A phenylalanine at the very end of a helix marks the site studied here, on a DUF2384 domain-containing protein from Flavobacteriaceae. The binder is a 70-residue minibinder that lays two helices against it.

Target sequence: MKSAPKSYPIATKLPDQVNEAAVLSYLSTETVTIFSLDTLREMALFNEAVIADWLNVNVKTLRNYKNKNTVIKDHVQEKIVLLLSLFKHGKQVFGDYKAFSTWLETNNFFFDNKAPVSFLTTFSGVLFTDDRLTALEYGDNV

Starting design: MSEEERAAIKQAIKHLKALIKSLEANVKKRKKRLAASGGGNEEEEARIKRLQRVIRNLKEELKLLEAALQ

In silico complex, binder last:
């Protein structure tokens, strides 16, 4: 009787690739809503300040997205989709979102001894982080 | 290197070791569950192999951090 944990319909449709083309393809048929943002908050297990920083908005703006009349700007929608796709991949690599989030918070040699979480403020930083996930997944076996 | 840079590397080593240990525990738990179910779950076996690769590669990253302290 107990159903599976509530799956967010957005999560099942998220791009398998973390890149601009995949984000744009998703947005051609889907709309980013407050549910998209709530999904990111639940996947990431990070506070509002961190998420606002990723989206290049202040915390007040982030909170205002809960208002039905608030329009989420296109570049913010694109970033939300990109981040959701990153977390999808991170979960695949680490087995769960908590392990992935722990890795994101751990200072890393390839991130100039900084935590990968601090690189998620830019599109290119998210792409770099995803490249490092792929490297962990398959490694430099050579 | 600066004292601050050295401290950051030492903290990264500590945290990375803890993450690796956590992932090793996860692998051990998954192997136990797989054995208890009789094995043969190809999807779970693939997930275990993936985690083992991740752990191996994190250990290589740990070596890089340790070398940087020299």
């Amino acid at each position: 009787m107990k159903s599976a944990p509530k799956s967010y319909p957005i999560a099942t449709k998220l791009p398998d690739q973390v890149n601009e083309a995949a984000v744009l393809s998703y947005l051609s048929t889907e709309t980013v809503t407050i549910f998209s943002l709530d999904t990111l908050r639940e996947m990431a297990l990070f506070n509002e300040a961190v998420i606002a920083d990723w989206l290049n908005v202040n915390v007040k703006t982030l909170r205002n997205y809960k208002n039905k009349n608030t329009v989420i700007k296109d570049h913010v929608q694109e970033k939300i989709v990109l981040l959701l796709s990153l977390f999808k991949h991170g979960k695949q690599v680490f087995g769960d979102y908590k392990a992935f989030s722990t890795w994101l918070e751990t200072n890393n040699f390839f991130f100039d001894n900084k935590a990968p979480v601090s690189f998620l403020t830019t599109f290119s930083g998210v792409l770099f982080t995803d490249d490092r996930l792929t490297a962990l997944e398959y490694g430099d076996n050579v | 290197m600066s004292e601050e840079e050295r401290a950051a590397i030492k903290q990264a080593i500590k945290h990375l070791k803890a993450l690796i240990k956590s992932l090793e525990a996860n692998v051990k738990k998954r192997k136990k569950r797989l054995a208890a179910s009789g094995g043969g779950n190809e999807e779970e076996e693939a997930r275990i192999k993936r985690l083992q690769r991740v752990i191996r590669n994190l250990k290589e990253e740990l070596k890089l951090l340790e070398a940087a302290l020299q």

All structures and outcomes are computed, so the effects on binding, however reasonable, remain unmeasured predictions. Each design mutates the best one so far, the incumbent, and is compared with it. Mutated positions always belong to the binder.

## Design 1: E61F

Glu61, on the second helix, hydrogen-bonds to target Asn108 and rests against Phe110. With E61F the design scores far below the incumbent. No reliable pose emerges, but a bulky ring unable to make that bond plausibly suits this partly polar spot badly.

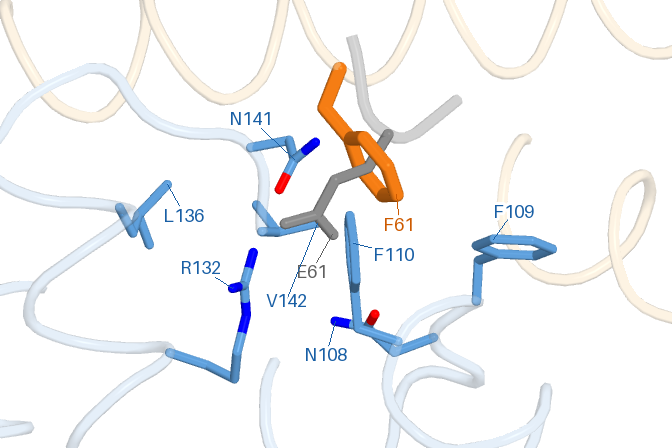
E61F near target Asn108, Phe110 and Arg132, with the old side chain gray, the new one orange and target residues blue. The close-ups each come from a single predicted structure, whose polar contacts are dashed; the text follows the consensus of the predictions, so the two can differ.

## Design 2: L23E

L23E replaces a first-helix leucine lying against target Phe94. The result is level with the incumbent. Glutamate keeps the contact, probably through its methylene groups, and its charge appears tolerated even near the target's acidic Asp96.

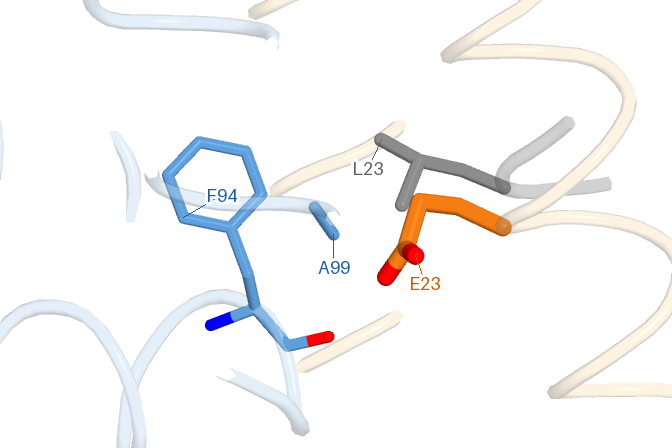
L23E beside target Phe94 and Ala99.

## Design 3: A12S and V54Y

A12S alters a first-helix contact with target Asn107, and V54Y a second-helix contact with Val93 and Phe94. Together they score far below the incumbent, and the binder cannot be placed with confidence. Tyrosine may overcrowd the valine's space, though neither mutation is tested alone.

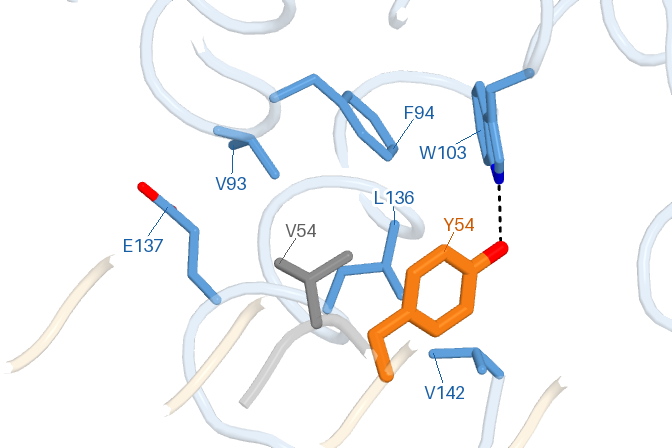
V54Y among target Val93, Phe94, Trp103 and Leu136.

## Design 4: L19F and L64I

L19F enlarges a residue touching target Thr102 and Trp103, while L64I reshapes one touching Phe109 and Phe110. The design ties with the incumbent. Phe19 additionally reaches target Phe94 and Ala99, but Ile64 loses Phe110, so the effects may cancel or both be small.

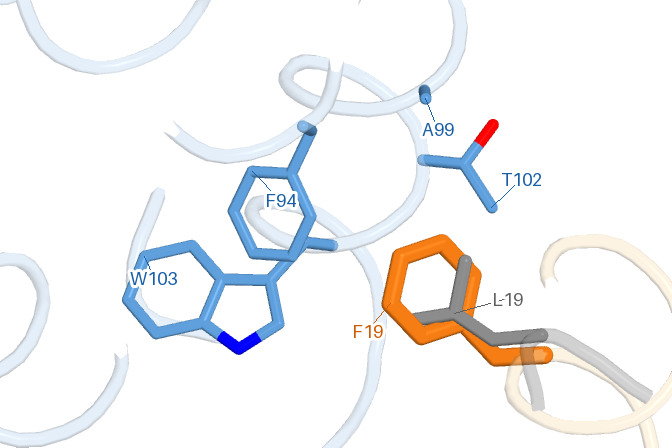
L19F with target Phe94, Ala99, Thr102 and Trp103.

## Design 5: L64P

L64P puts proline in place of the same leucine beside target Phe109 and Phe110. It scores below the incumbent. Only the Phe109 contact remains, but that is also true of isoleucine, so proline's disruption of the helix is the likelier cause.

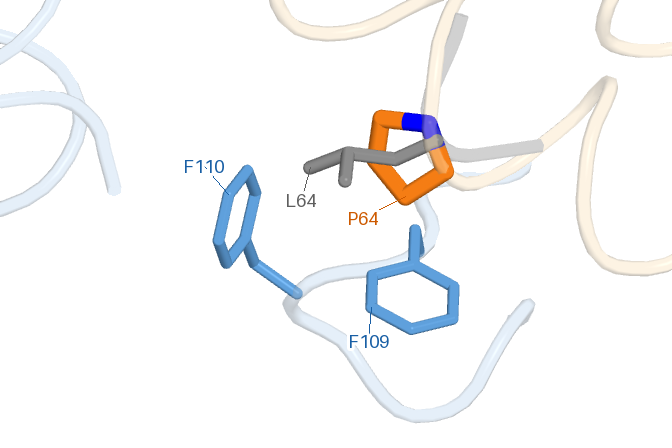
L64P next to target Phe109 and Phe110.

## Design 6: R47Q

Arg47, on the second helix, has no consistent partner on the target. R47Q scores above the incumbent and is carried forward. The shorter, neutral glutamine hydrogen-bonds to the backbone of target Gln92, which may secure this edge of the interface.

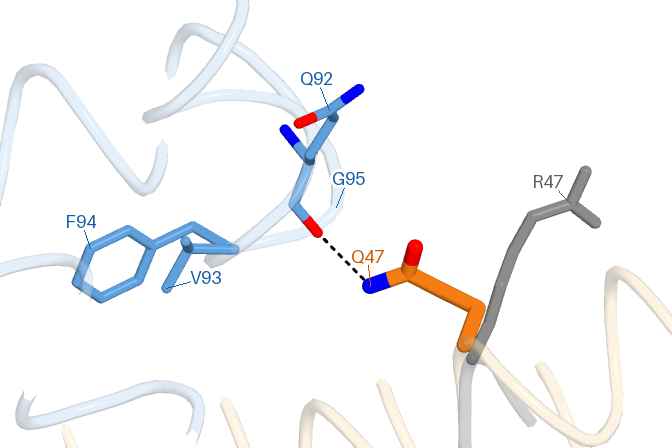
R47Q alongside target Gln92 through Gly95.

## Design 7: N26V

N26V removes a first-helix asparagine that only grazes target Asp96. This design scores below the incumbent. Valine finds no lasting contact, and other contacts rearrange, with the bond from binder Gln47 to target Gln92 among the losses. A polar residue may better suit the neighbouring aspartate.

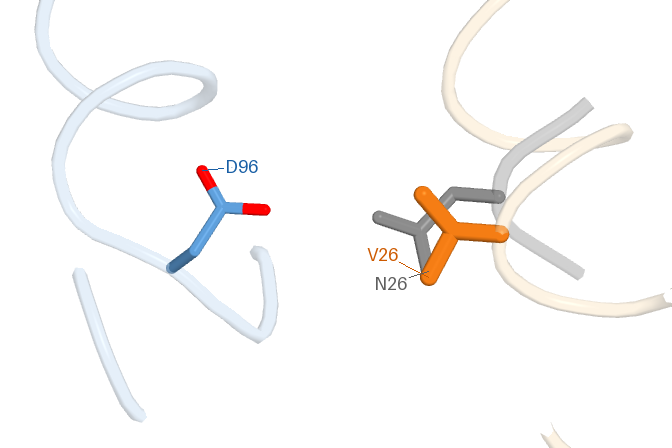
N26V near target Asp96.

## Design 8: Q47M and L65Q

Q47M replaces the glutamine bonded to target Gln92, and L65Q a second-helix leucine against Phe109. The pair scores on a par with the incumbent. Met47 meets target Gly95, while Gln65 retains Phe109 and hydrogen-bonds to Asn113. Binder Glu61 exchanges a salt bridge with target Arg132 for contacts with Phe109. These gains may offset the losses.

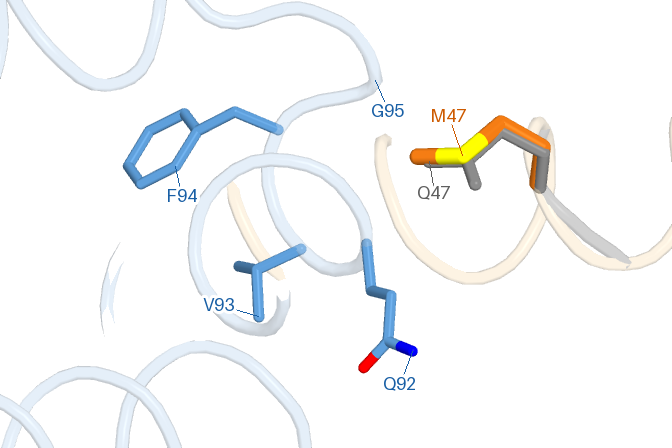
Q47M beside target Gln92 through Gly95.

## Design 9: R50N and N57M

On the second helix, Arg50 bonds to the target's Gln92 backbone, touches Val93 and forms a salt bridge with Glu137; Asn57 bonds to the backbone of Ala135 and Leu136. Combining R50N and N57M scores far below the incumbent. Asn50 hardly reaches the target, and Met57 lies along Leu136 and Gly139 to Asn141 without those bonds. Binder Gln47 and Glu61 also lose polar links. The added surface apparently cannot replace this network.

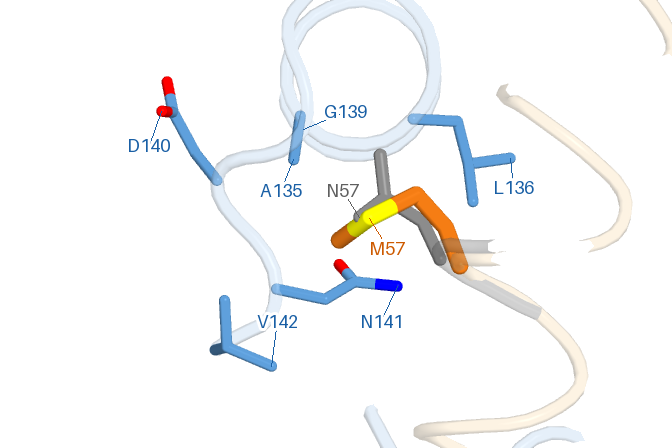
N57M near target Ala135, Leu136 and Gly139 through Val142.

## Design 10: L19G and L51K

L19G strips away the side chain against target Thr102 and Trp103, and L51K puts a charge on a second-helix position against Phe94. The design scores far below the incumbent and has no dependable pose. Either mutation could undermine the hydrophobic centre, and glycine may also loosen its helix.

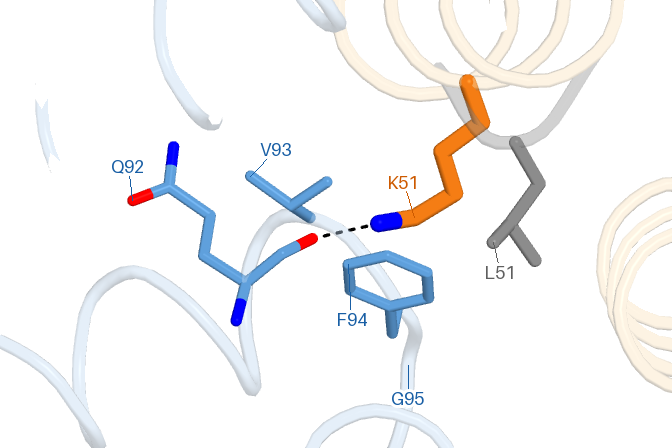
L51K next to target Gln92 through Gly95.

## Design 11: L58K and E61G

L58K replaces the second-helix leucine against target Leu136, while E61G removes the glutamate that touches Phe110 and pairs with Arg132. The combination scores below the incumbent. The binder docks differently, with Lys58 forming salt bridges to target Asp130 and Asp131 and Gly61 making no stable contact. Losing both original side chains probably disfavors the earlier pose.

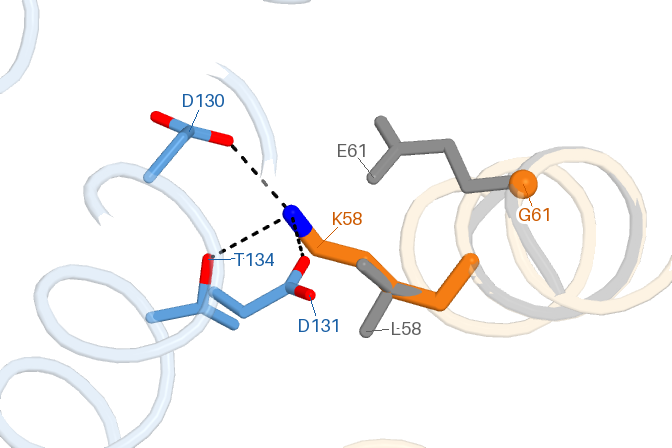
L58K and E61G with target Asp130, Asp131 and Thr134, the old binder overlaid on the new pose.

## Design 12: L16T

Leu16, on the first helix, just brushes target Thr106. With L16T the design scores above the incumbent and succeeds it. Threonine itself only skims Thr106 and Asn107, but binder Ala8 gains a backbone hydrogen bond to target Asn107, Ile9 meets Asn113, and His15 meets Thr106. The smaller residue may let the helix settle against this polar loop.

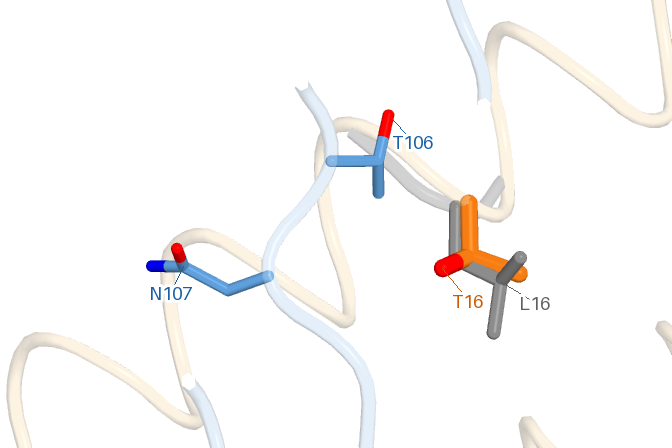
L16T by target Thr106 and Asn107.

## Design 13: L58F

L58F enlarges the hydrophobic residue facing target Leu136. It scores far below the incumbent. The ring reaches target Phe94, Trp103 and Val142 as well, but the pose shifts, and binder residues 8, 9 and 12 lose their hold on the Asn107 loop. The extra bulk seems to displace the binder.

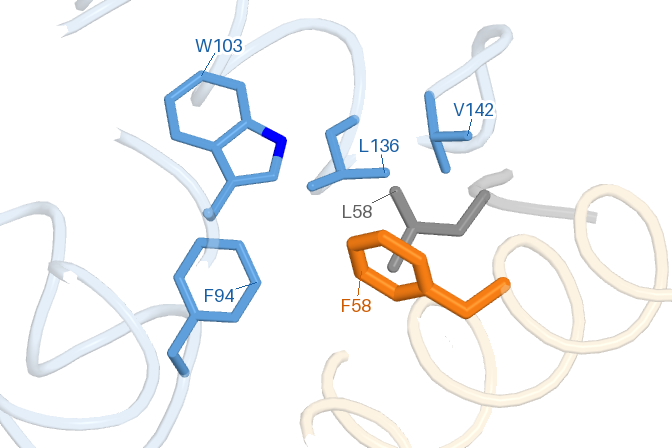
L58F among target Phe94, Trp103, Leu136 and Val142.

## Design 14: R50A and L51M

R50A truncates the arginine linking target Gln92 and Glu137, and L51M alters its neighbour against Phe94. Far below the incumbent is where this pair scores. Met51 keeps Phe94 and adds Gly95, whereas Ala50 holds no contact. As in design 9, losing the arginine is the leading suspect, although it is never changed alone.

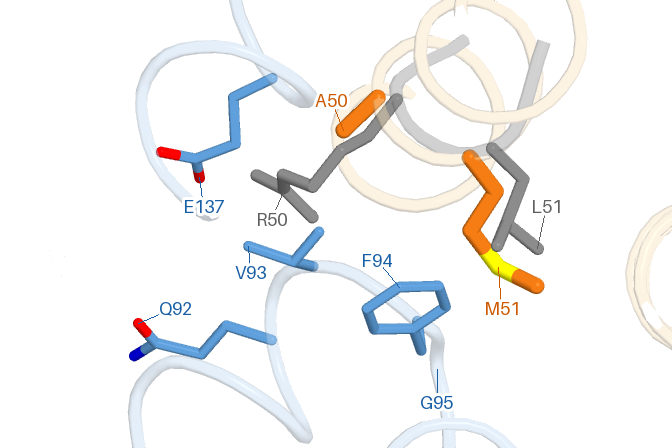
L51M and R50A with target Gln92, Phe94, Gly95 and Glu137.

## Design 15: A12G and K49E

A12G trims the alanine against target Asn107, and K49E reverses a second-helix charge with no regular target contact. The design scores above the incumbent, and both mutations are kept. Gly12 lightly meets target Thr106 and Asn107, Glu49 stays unengaged, and binder Glu5 gains a hydrogen bond to target Asn113. A closer approach or the altered charge could be responsible.

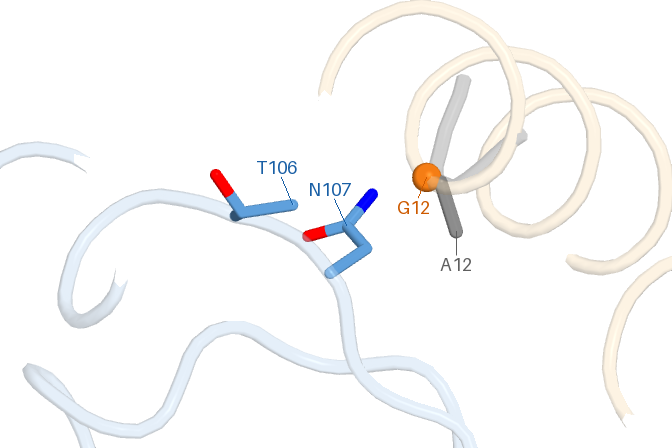
A12G beside target Thr106 and Asn107.

## Design 16: G12H

G12H places a ring where glycine skims target Thr106 and Asn107. The result scores below the incumbent. Histidine contacts target Asn108 and Phe109 and bonds to the latter's backbone, yet binder Glu5, Ala8 and Ile9 lose their previous interactions. A large residue here probably forces the helix to sit differently.

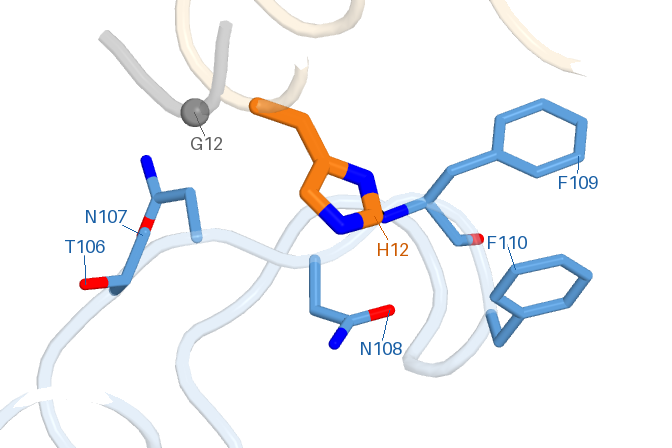
G12H along target Thr106 through Phe110.

## Design 17: A8K

A8K lengthens the first-helix residue whose backbone bonds to target Asn107. It scores about the same as the incumbent. The bond persists and lysine adds no contact, consistent with an interaction that needs no particular side chain.

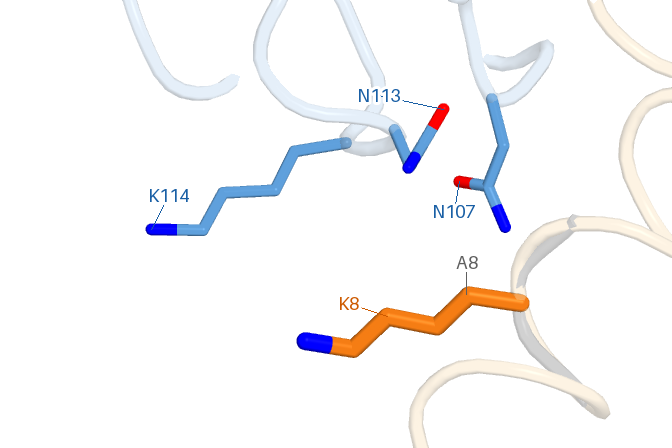
A8K near target Asn107, Asn113 and Lys114.

## What the target asks of a binder

The best overall is design 15, which carries A12G, L16T, R47Q and K49E. It scores far above the starting design, with a confidently predicted interface.

Final sequence: MSEEERAAIKQGIKHTKALIKSLEANVKKRKKRLAASGGGNEEEEAQIERLQRVIRNLKEELKLLEAALQ

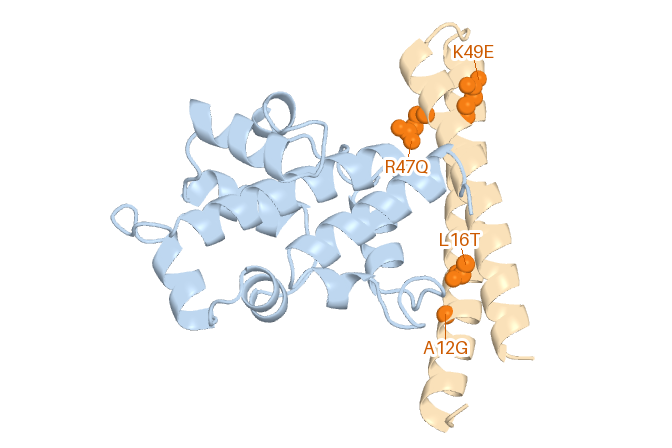
The final complex, with the target pale blue, the binder pale orange and side chains that differ from the start as orange spheres.

The predictions favor a hydrophobic centre of moderate-sized side chains: binder Leu19 against target Trp103, Leu51 and Val54 against Phe94, and Leu58 against Leu136, with Leu64 covering Phe109 and Phe110. Around it they favor polar partners: binder Arg50 for target Glu137, Asn57 for the Ala135 and Leu136 backbone, Glu61 for Asn108 and Arg132, and glutamine over arginine at 47 for the Gln92 backbone. Small residues at binder positions 12 and 16 appear to suit the target's Asn107 loop, while positions 8 and 23 accept the charges tried.

The predictions disfavor phenylalanine at binder position 58 or 61, histidine at 12, valine at 26 and proline at 64. Paired mutations also caution against enlarging Val54, removing Arg50 or Asn57, and putting glycine or lysine in the hydrophobic centre. New contacts at one position seem worth little when they cost the fit elsewhere.